# Substitutions in a minibinder against a Lactococcus Gfo/Idh/MocA family protein

This site asks a binder to cover nonpolar side chains on strands and helices without stranding the charged residues, amides and backbone groups around them. Burying a greasy surface is generally favorable, whereas a polar group that loses its water needs a new partner. The target is a Gfo/Idh/MocA family protein from Lactococcus, and the binder is a 73-residue minibinder.

Target sequence: MLKIGIMGAAKIVPRFVAGVKESGQAEVTGIAARNKEKAQKTALELEIPQVYDDYASLVNAAEIDLIYIPLINKQHYPQAKMALEAGKNVLLEKPFTLTLEESQELFKIANEKNLFLMEAQKSVFLPVMPKSKNGLMPMKLVKYLVLQ

Starting binder: QIYKEYIEILKKYPNYKFPFVINGEEVELTAEEIIEKYFDEDGNYTVEPDDEDAALIALYIFLLLRKLKEKEQ

Structure prediction before any mutation:
């Protein structure tokens, strides 16, 4: 069963955890946040069994298969990169703040490591994207190497 | 384009119905419905602006792709 760690105690987290439980195909087993008290409160309320001390501890945990990053801010790139480099699949929420170059690097890392990376984009086209680009550099889907 | 291989895997199973949980409700989607609803003409994953389940839908697509790839072994 896929084991999910959550990076951040955002308002959308209860919705995500409920949906994961309804799927019966994955479980949320860990959480970390900048505010550890908020992470502990969220874990208690949502029955998440493990609170990690920081983001590094979460992404390096052997029991975690996928990192969900629910926050929208311009710091998502460093956290997503760290998770991918630690060999974790990554699900980003609303990657609006990432530059094209940062997104291309994340997909390159994911492809090279045979990891899942999906950005939950809204139906909003960014008008400032370079004219010569019709999207991100092509990424290959390879076999997902997740701990089973 | 980025997710072209995901779309190609889905197209191998045109008659299969895939269980999803959307807005707290269980639904079944065909591969065609998943592709038409969640991928644009360039193959990018997209969702409605107010869709609170965007991340769950992406997760369900990942779980589905894992299961379908296991069937091809």
């Amino acid at each position: 069963m896929l084991k999910i760690g959550i990076m951040g105690a955002a308002k959308i987290v209860p919705r995500f955890v409920a949906g994961v439980k309804e799927s019966g195909q994955a479980e949320v087993t860990g959480i970390a946040a900048r505010n550890k008290e908020k992470a502990q409160k969220t874990a208690l309320e949502l029955e998440i069994p493990q609170v990690y001390d920081d983001y590094a501890s979460l992404v390096n945990a052997a029991e975690i298969d996928l990192i969900y990053i629910p926050l929208i801010n311009k710091q998502h790139y460093p956290q997503a990169k760290m998770a991918l480099e630690a060999g974790k699949n990554v699900l980003l929420e609303k990657p609006f703040t990432l530059t094209l170059e940062e997104s291309q690097e994340l997909f390159k890392i994911a492809n090279e490591k045979n990891l899942f990376l999906m950005e939950a984009q809204k139906s909003v086209f960014l008008p400032v994207m370079p004219k010569s680009k019709n999207g991100l550099m092509p990424m290959k889907l390879v076999k997902y190497l997740v701990l089973q | 384009q980025i997710y072209k291989e995901y779309i190609e895997i889905l197209k191998k199973y045109p008659n299969y119905k895939f269980p999803f949980v959307i807005n707290g409700e269980e639904v079944e989607l065909t591969a065609e419905e998943i592709i038409e609803k969640y991928f644009d003409e360039d193959g990018n994953y997209t969702v409605e602006p107010d869709d609170e389940d965007a991340a769950l839908i992406a997760l369900y697509i990942f779980l589905l792709l894992r299961k379908l790839k296991e069937k091809e072994q």

All structures and binding changes here come from a computer model that assesses predicted interfaces, and none is measured. Each round modifies the baseline, meaning the best design so far, and is compared with it.

## Round 1: E5R/E52D

With E5R/E52D, predicted affinity rises sharply. In binder helix 1, E5 has no lasting contact, whereas R5 lies against target N111 and hydrogen-bonds to N111, N114 and the L115 backbone. Arginine's reach and hydrogen-bond donors plausibly suit these carbonyl-bearing groups. In a binder loop, D52 settles against target I12 and R15, which E52 only grazes.

The pose shifts, and binder Y6 gains a hydrogen bond to the target L117 backbone while binder Y60 loses its bond to the target G19 backbone. This round alone cannot divide the credit. Both substitutions enter the baseline.

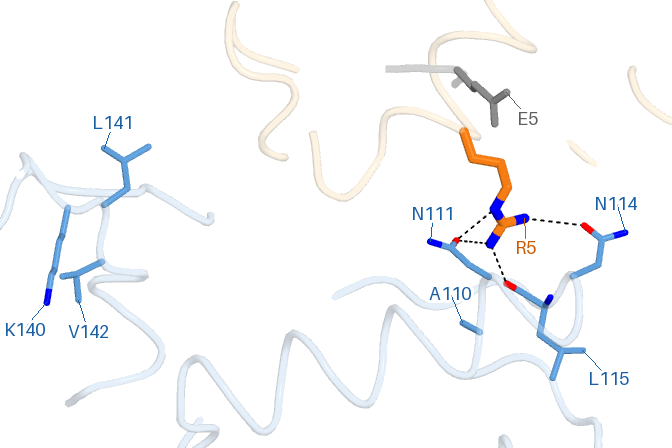
E5R near target A110, N111, N114 and L115, with the old side chain gray, the new one orange and target residues blue. Throughout, dashed lines are the polar contacts of just the one model drawn; the text counts only contacts that most of the models share.

## Round 2: Y45F

Y45F ranks better and is carried forward. Without its hydroxyl, this binder loop residue still rests on target M118 and A120 but leaves Q121. A plain aromatic ring may match those nonpolar neighbors more closely. Elsewhere, binder Y6 gains contact with target M118, and the binder P19 backbone hydrogen-bonds to target Q25.

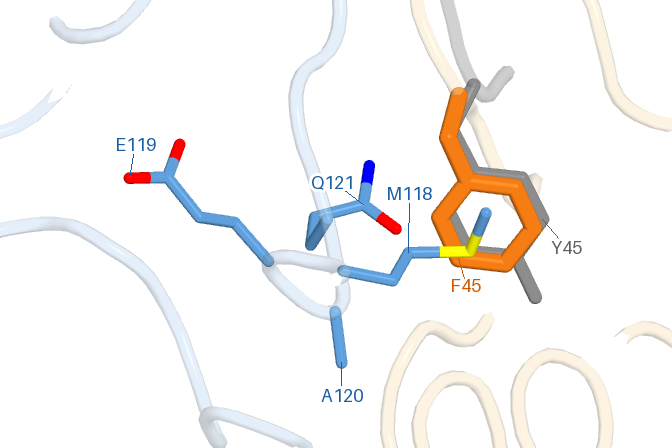
Y45F beside target M118, E119, A120 and Q121.

## Round 3: I2V/L56N

Predicted affinity falls steeply with I2V/L56N, so the baseline stands. Binder loop position 2 touches target F107 with either side chain. In helix 3, L56 lies against target G19, while N56 also meets F16 and hydrogen-bonds to the R15 backbone. The binder moves, and its F18 and P19 lose target Q25. The new bond may not repay the cost of burying an amide, though neither substitution is tested alone.

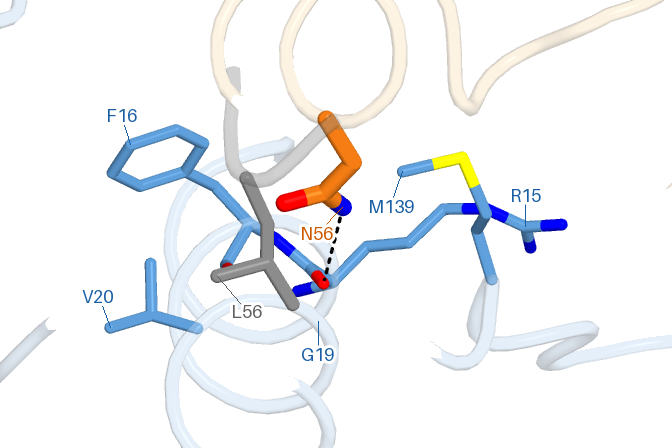
L56N with target R15, F16, G19 and V20.

## Round 4: F45V/Y60L

F45V/Y60L ranks far worse and is dropped. Binder V45 retains target M118 and A120 and adds a main-chain hydrogen bond with Q121. In helix 3, L60 gives up the contact that Y60 makes with target S23. As the pose changes, binder F39 leaves target M118 and binder A54 leaves target A120. Thinner coverage of that strand is a possible cause, but the two effects cannot be separated.

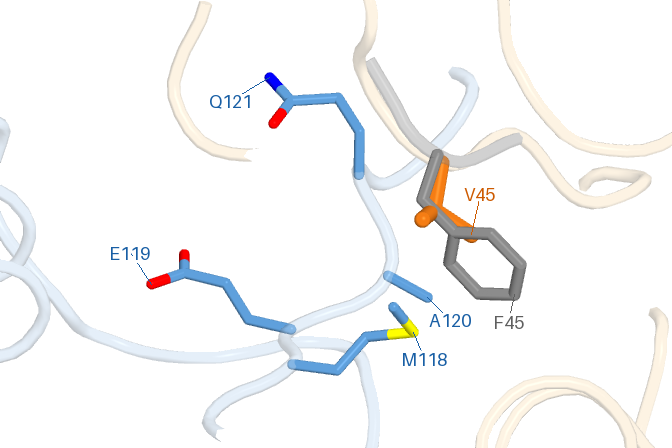
F45V alongside target M118 through Q121.

## Round 5: D52E/F62L

The modelled interface deteriorates greatly with D52E/F62L, and neither is kept. Binder E52 stays against target R15 and adds a salt bridge to it. In helix 3, F62 spans target L2, L66, N89 and F116, whereas L62 meets F116 and M118. Binder Y6 and F39 both lose target M118 in the shifted pose. The added charge pair apparently fails to offset the rearranged packing.

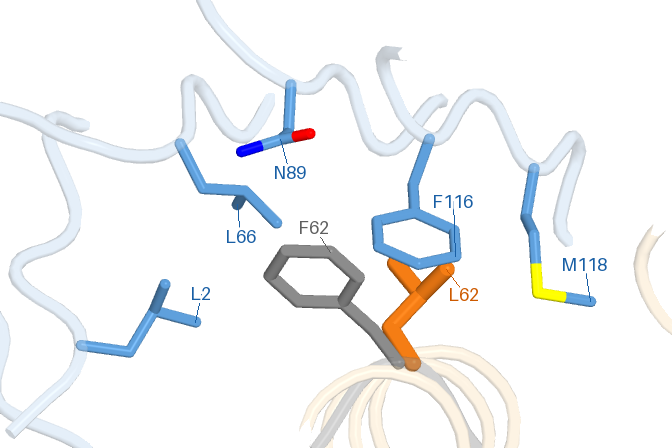
F62L among target L2, L66, N89, F116 and M118.

## Round 6: L65A

L65A gives a much lower predicted affinity, so leucine stays. From binder helix 3, L65 reaches target F116, while alanine makes no persistent contact. Backbone hydrogen bonds appear from binder F45 and V47 to target Q121, but binder P19 and F39 lose contacts. Because the substitution is made alone, it suggests that nonpolar coverage of target F116 matters.

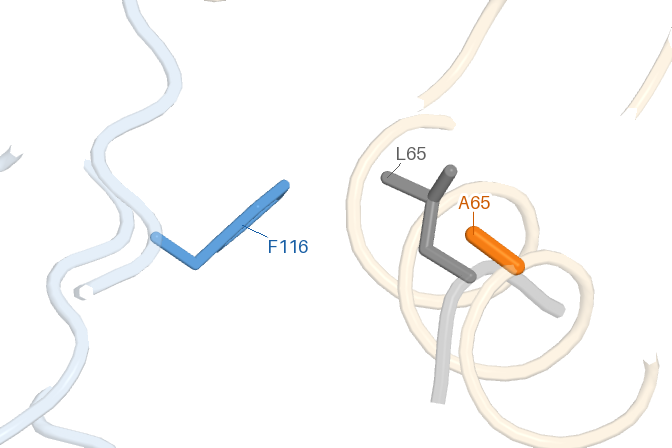
L65A opposite target F116.

## Round 7: V47Q/F62T

V47Q/F62T ranks far worse, leaving the baseline unchanged. Binder loop residue V47 initially just brushes target Q121 and S123, while F62 covers target L2, L66, N89 and F116. The variant cannot be placed reliably, so its contacts are unknown. Small, polar threonine may be a poor match for that mostly hydrophobic patch, although V47Q could also contribute.

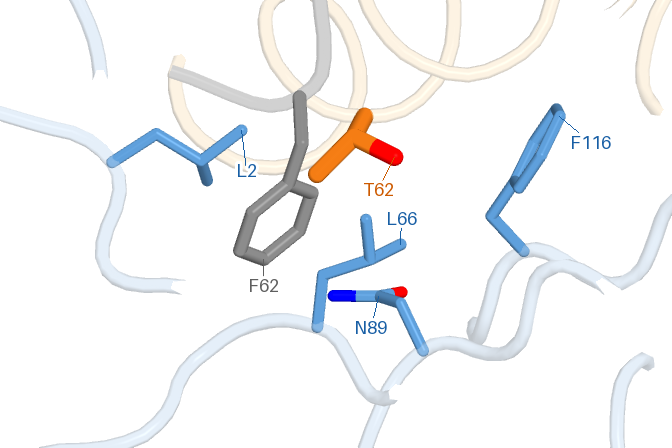
F62T with target L2, L66, N89 and F116.

## Round 8: D40Y

Predicted affinity decreases greatly with D40Y, which is discarded. D40 sits in a binder loop with no regular partner on the target, and the variant's binding position is uncertain. The contacts do not explain this result.

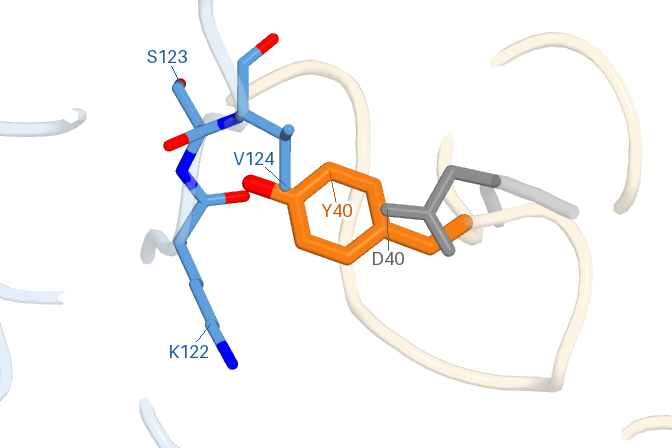
D40Y near target K122, S123 and V124, with the variant overlaid on the earlier design's pose.

## Round 9: N44P

N44P ranks far worse and is not retained. Binder loop residue N44 has no stable target contact, and the variant yields no dependable pose. Proline restricts the backbone and removes its amide hydrogen, so it might distort the loop, but the contacts offer no explanation.

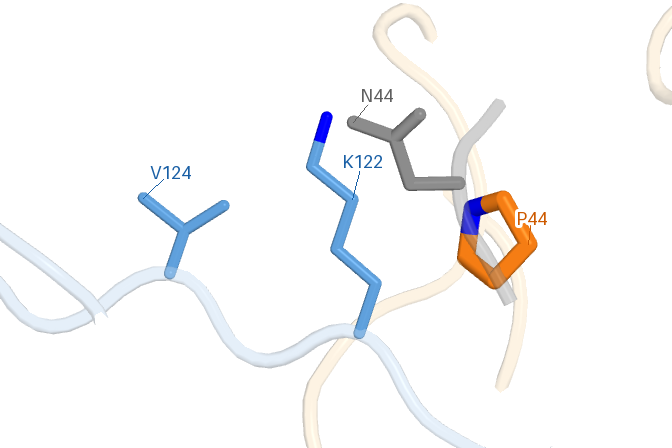
N44P near target K122 and V124, with the variant superimposed on the earlier pose.

## Round 10: Y6K/V21F

With Y6K/V21F, predicted affinity is much lower, and the baseline holds. In helix 1, binder Y6 lies across target F116 and M118 and hydrogen-bonds to the L117 backbone; K6 keeps only F116. In binder strand 1, F21 adds target S23 to valine's contact with E22. The pose moves, and binder R5 loses its bond to target L115. Losing tyrosine's combination of ring and hydroxyl is a plausible cause, though it is not isolated.

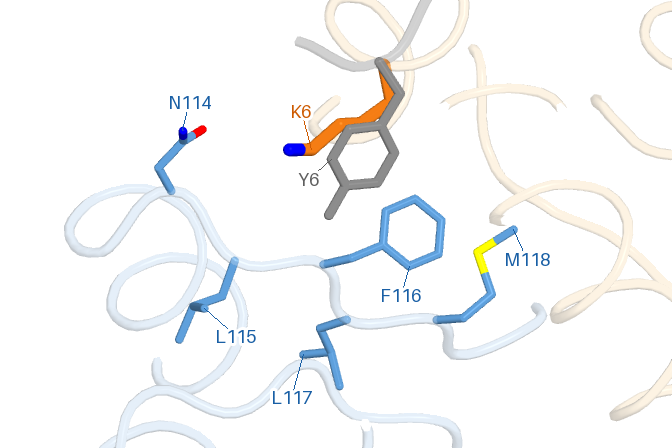
Y6K alongside target N114 through M118.

## Round 11: L63G/R66A

L63G/R66A makes predicted affinity fall sharply and is set aside. Both original residues project from binder helix 3 onto target L2, and no trustworthy pose emerges for the variant. Shortening them probably uncovers target L2, and glycine may also weaken the helix.

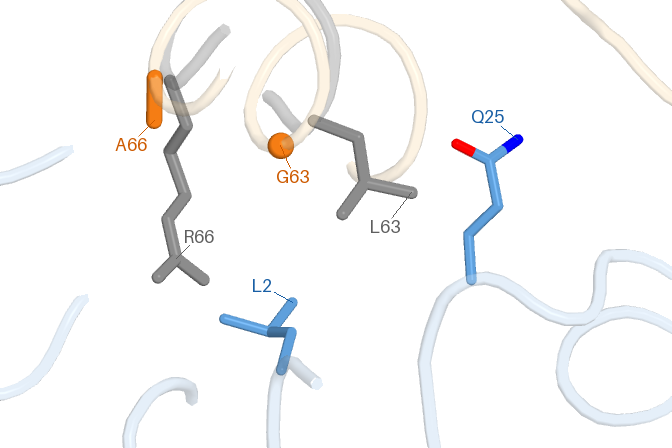
L63G/R66A near target L2 and Q25, with the variant placed on the earlier pose.

## Round 12: R5N

The modelled interface deteriorates severely with R5N, so arginine remains. Binder N5 keeps none of the hydrogen bonds to target N111, N114 and L115, and the pose shifts. Asparagine can donate hydrogen bonds but is probably too short to do so here. This single substitution supports a role for R5 in the round 1 gain.

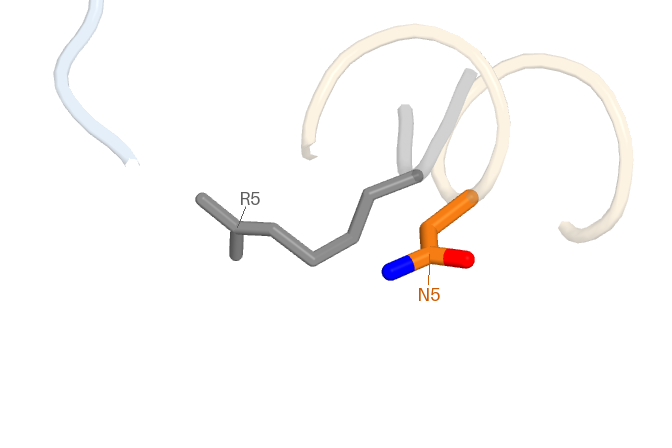
R5N with the old binder overlaid on the new pose and no target residue close enough to draw.

## Round 13: R5Y/A55L

R5Y/A55L ranks far worse and is dropped. It replaces the binder arginine that bonds to target N111, N114 and L115, and enlarges A55, which nestles from helix 3 against target F16, Y68 and L91. The new arrangement is too uncertain to read. Lost hydrogen bonds, crowding around leucine or both could be responsible.

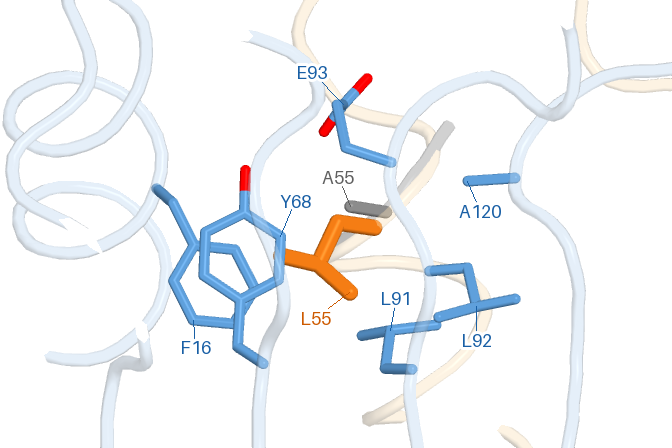
A55L among target F16, Y68, L91 and E93, with the variant laid over the earlier pose.

## Round 14: R5E/D42G

Predicted affinity decreases steeply with R5E/D42G, and the baseline is kept. Binder loop position 42 has no consistent target contact before or after. Binder E5 loses the bonds to target N111, N114 and L115 as the pose moves. A carboxylate cannot donate to carbonyl oxygens, which fits the result, though glycine may have its own effect on the loop.

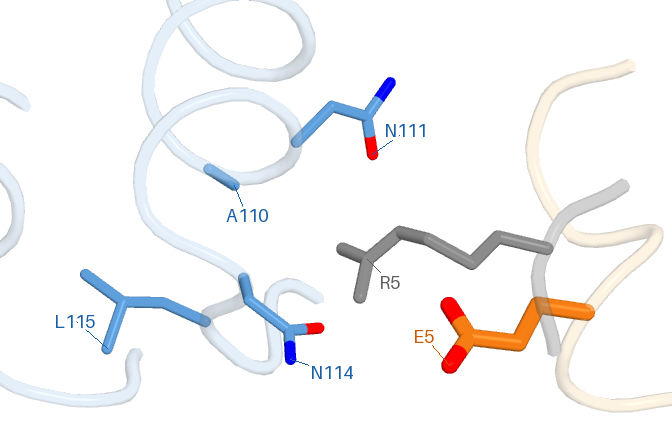
R5E beside target A110, N111, N114 and L115.

## Round 15: Y6D/D51G

Y6D/D51G has a far lower predicted affinity and goes no further. In the baseline, binder Y6 engages target F116, M118 and the L117 backbone, while loop residue D51 lacks a steady partner. The variant's placement is unresolved. A short, charged aspartate probably suits that nonpolar strand poorly, but D51G may share the blame.

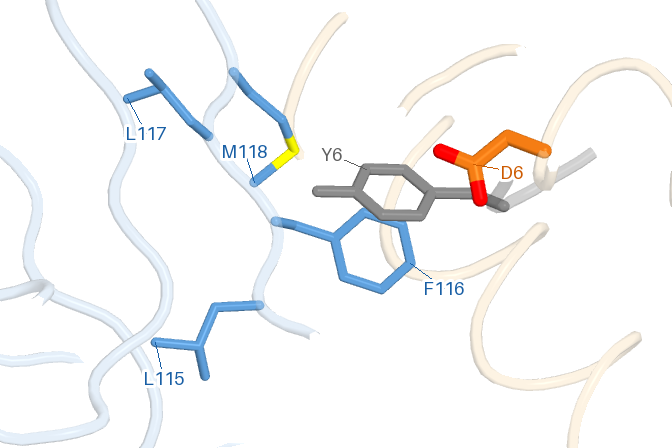
Y6D with target L115, F116, L117 and M118.

## Round 16: Y3W/V21W

Y3W/V21W ranks far worse, so neither is adopted. Binder loop residue Y3 contacts target F107 and M118 and hydrogen-bonds to the E119 backbone, whereas W3 holds no lasting contact. Binder W21 keeps target E22 and adds S23, but binder F18 and P19 lose target Q25 in the altered pose. Either bulky indole could be displacing the binder.

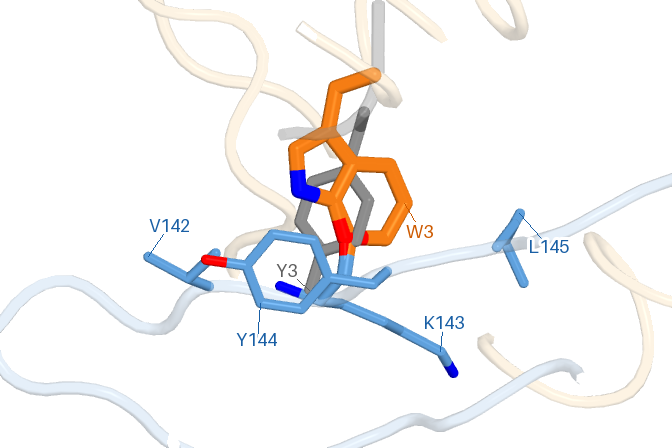
Y3W near target V142, K143, Y144 and L145, with the old binder overlaid on the new pose.

## Round 17: Y60Q/F62I

Predicted affinity increases with Y60Q/F62I, and both helix 3 substitutions join the baseline. Binder Y60 rests on target S23, while Q60 only skims Q25. Binder I62 keeps target L66 and F116, gives up L2 and N89, and gains M118.

In the shifted pose, binder R5 and I9 meet target F116, and binder Y6 settles against target L117. Binder F45 loses target A120, and binder A55 loses target Y68. Closer packing along the target F116 strand may outweigh these losses, but neither substitution can be credited alone.

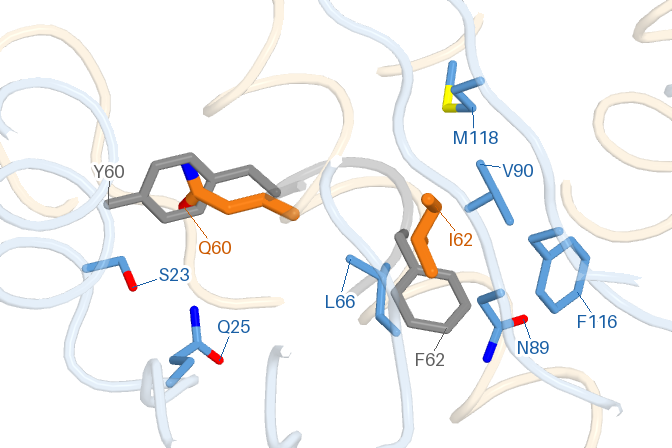
Y60Q/F62I with target S23, Q25, L66, N89, F116 and M118.

## Round 18: L56F

L56F ranks worse, and leucine is retained. Binder L56 lies against target F16 and G19, whereas F56 keeps G19 and trades F16 for S23. Binder L59 picks up target F16, but binder F18 and P19 lose target Q25, as they do in round 3. Leucine's size and nonpolar character may both matter against this target helix.

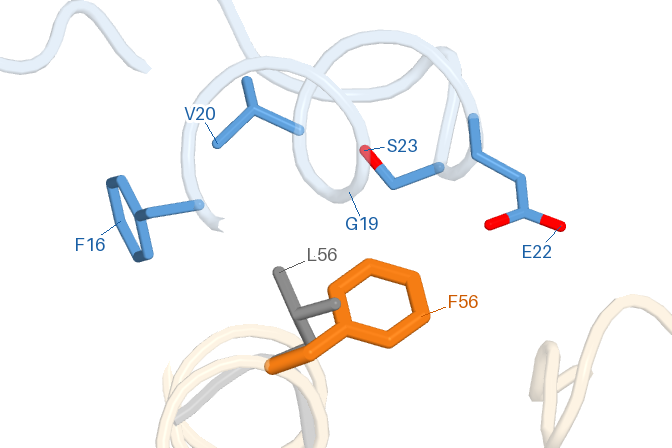
L56F beside target F16, G19, V20, E22 and S23.

## The resulting design

The best design is the round 17 baseline, E5R/Y45F/E52D/Y60Q/F62I. It ranks far better than the start, and its interface is predicted with confidence.

Final binder: QIYKRYIEILKKYPNYKFPFVINGEEVELTAEEIIEKYFDEDGNFTVEPDDDDAALIALQIILLLRKLKEKEQ

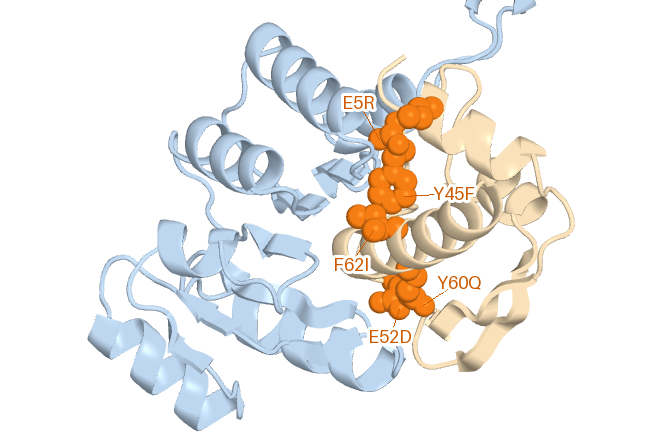
The whole final complex, with the target pale blue, the binder pale orange and side chains that differ from the start as orange spheres.

## What this target wants

The predictions favor broad nonpolar coverage of target F116 and M118, supplied by binder residues including Y6, I9, F45, I62 and L65. Single substitutions support phenylalanine over tyrosine at binder position 45 and leucine over alanine at 65. At the polar edge they favor a long hydrogen-bond donor, binder R5, which reaches target N111 and the L115 backbone. Against target F16 and G19, they prefer leucine at binder position 56.

Paired substitutions give less certain support for tyrosines at binder positions 3 and 6, a small residue at 55, and L63 and R66 over target L2. Binder position 62 need not be aromatic, since isoleucine is favored together with Q60, although the variants carrying leucine or threonine are not.

The predictions disfavor shortening the side chains that cover the target's strands, making them polar, or adding bulk at binder position 56. They also disfavor D40Y and N44P, although the original loop residues have no steady target contact. An added hydrogen bond or salt bridge does not by itself raise predicted affinity when established packing is lost along with it.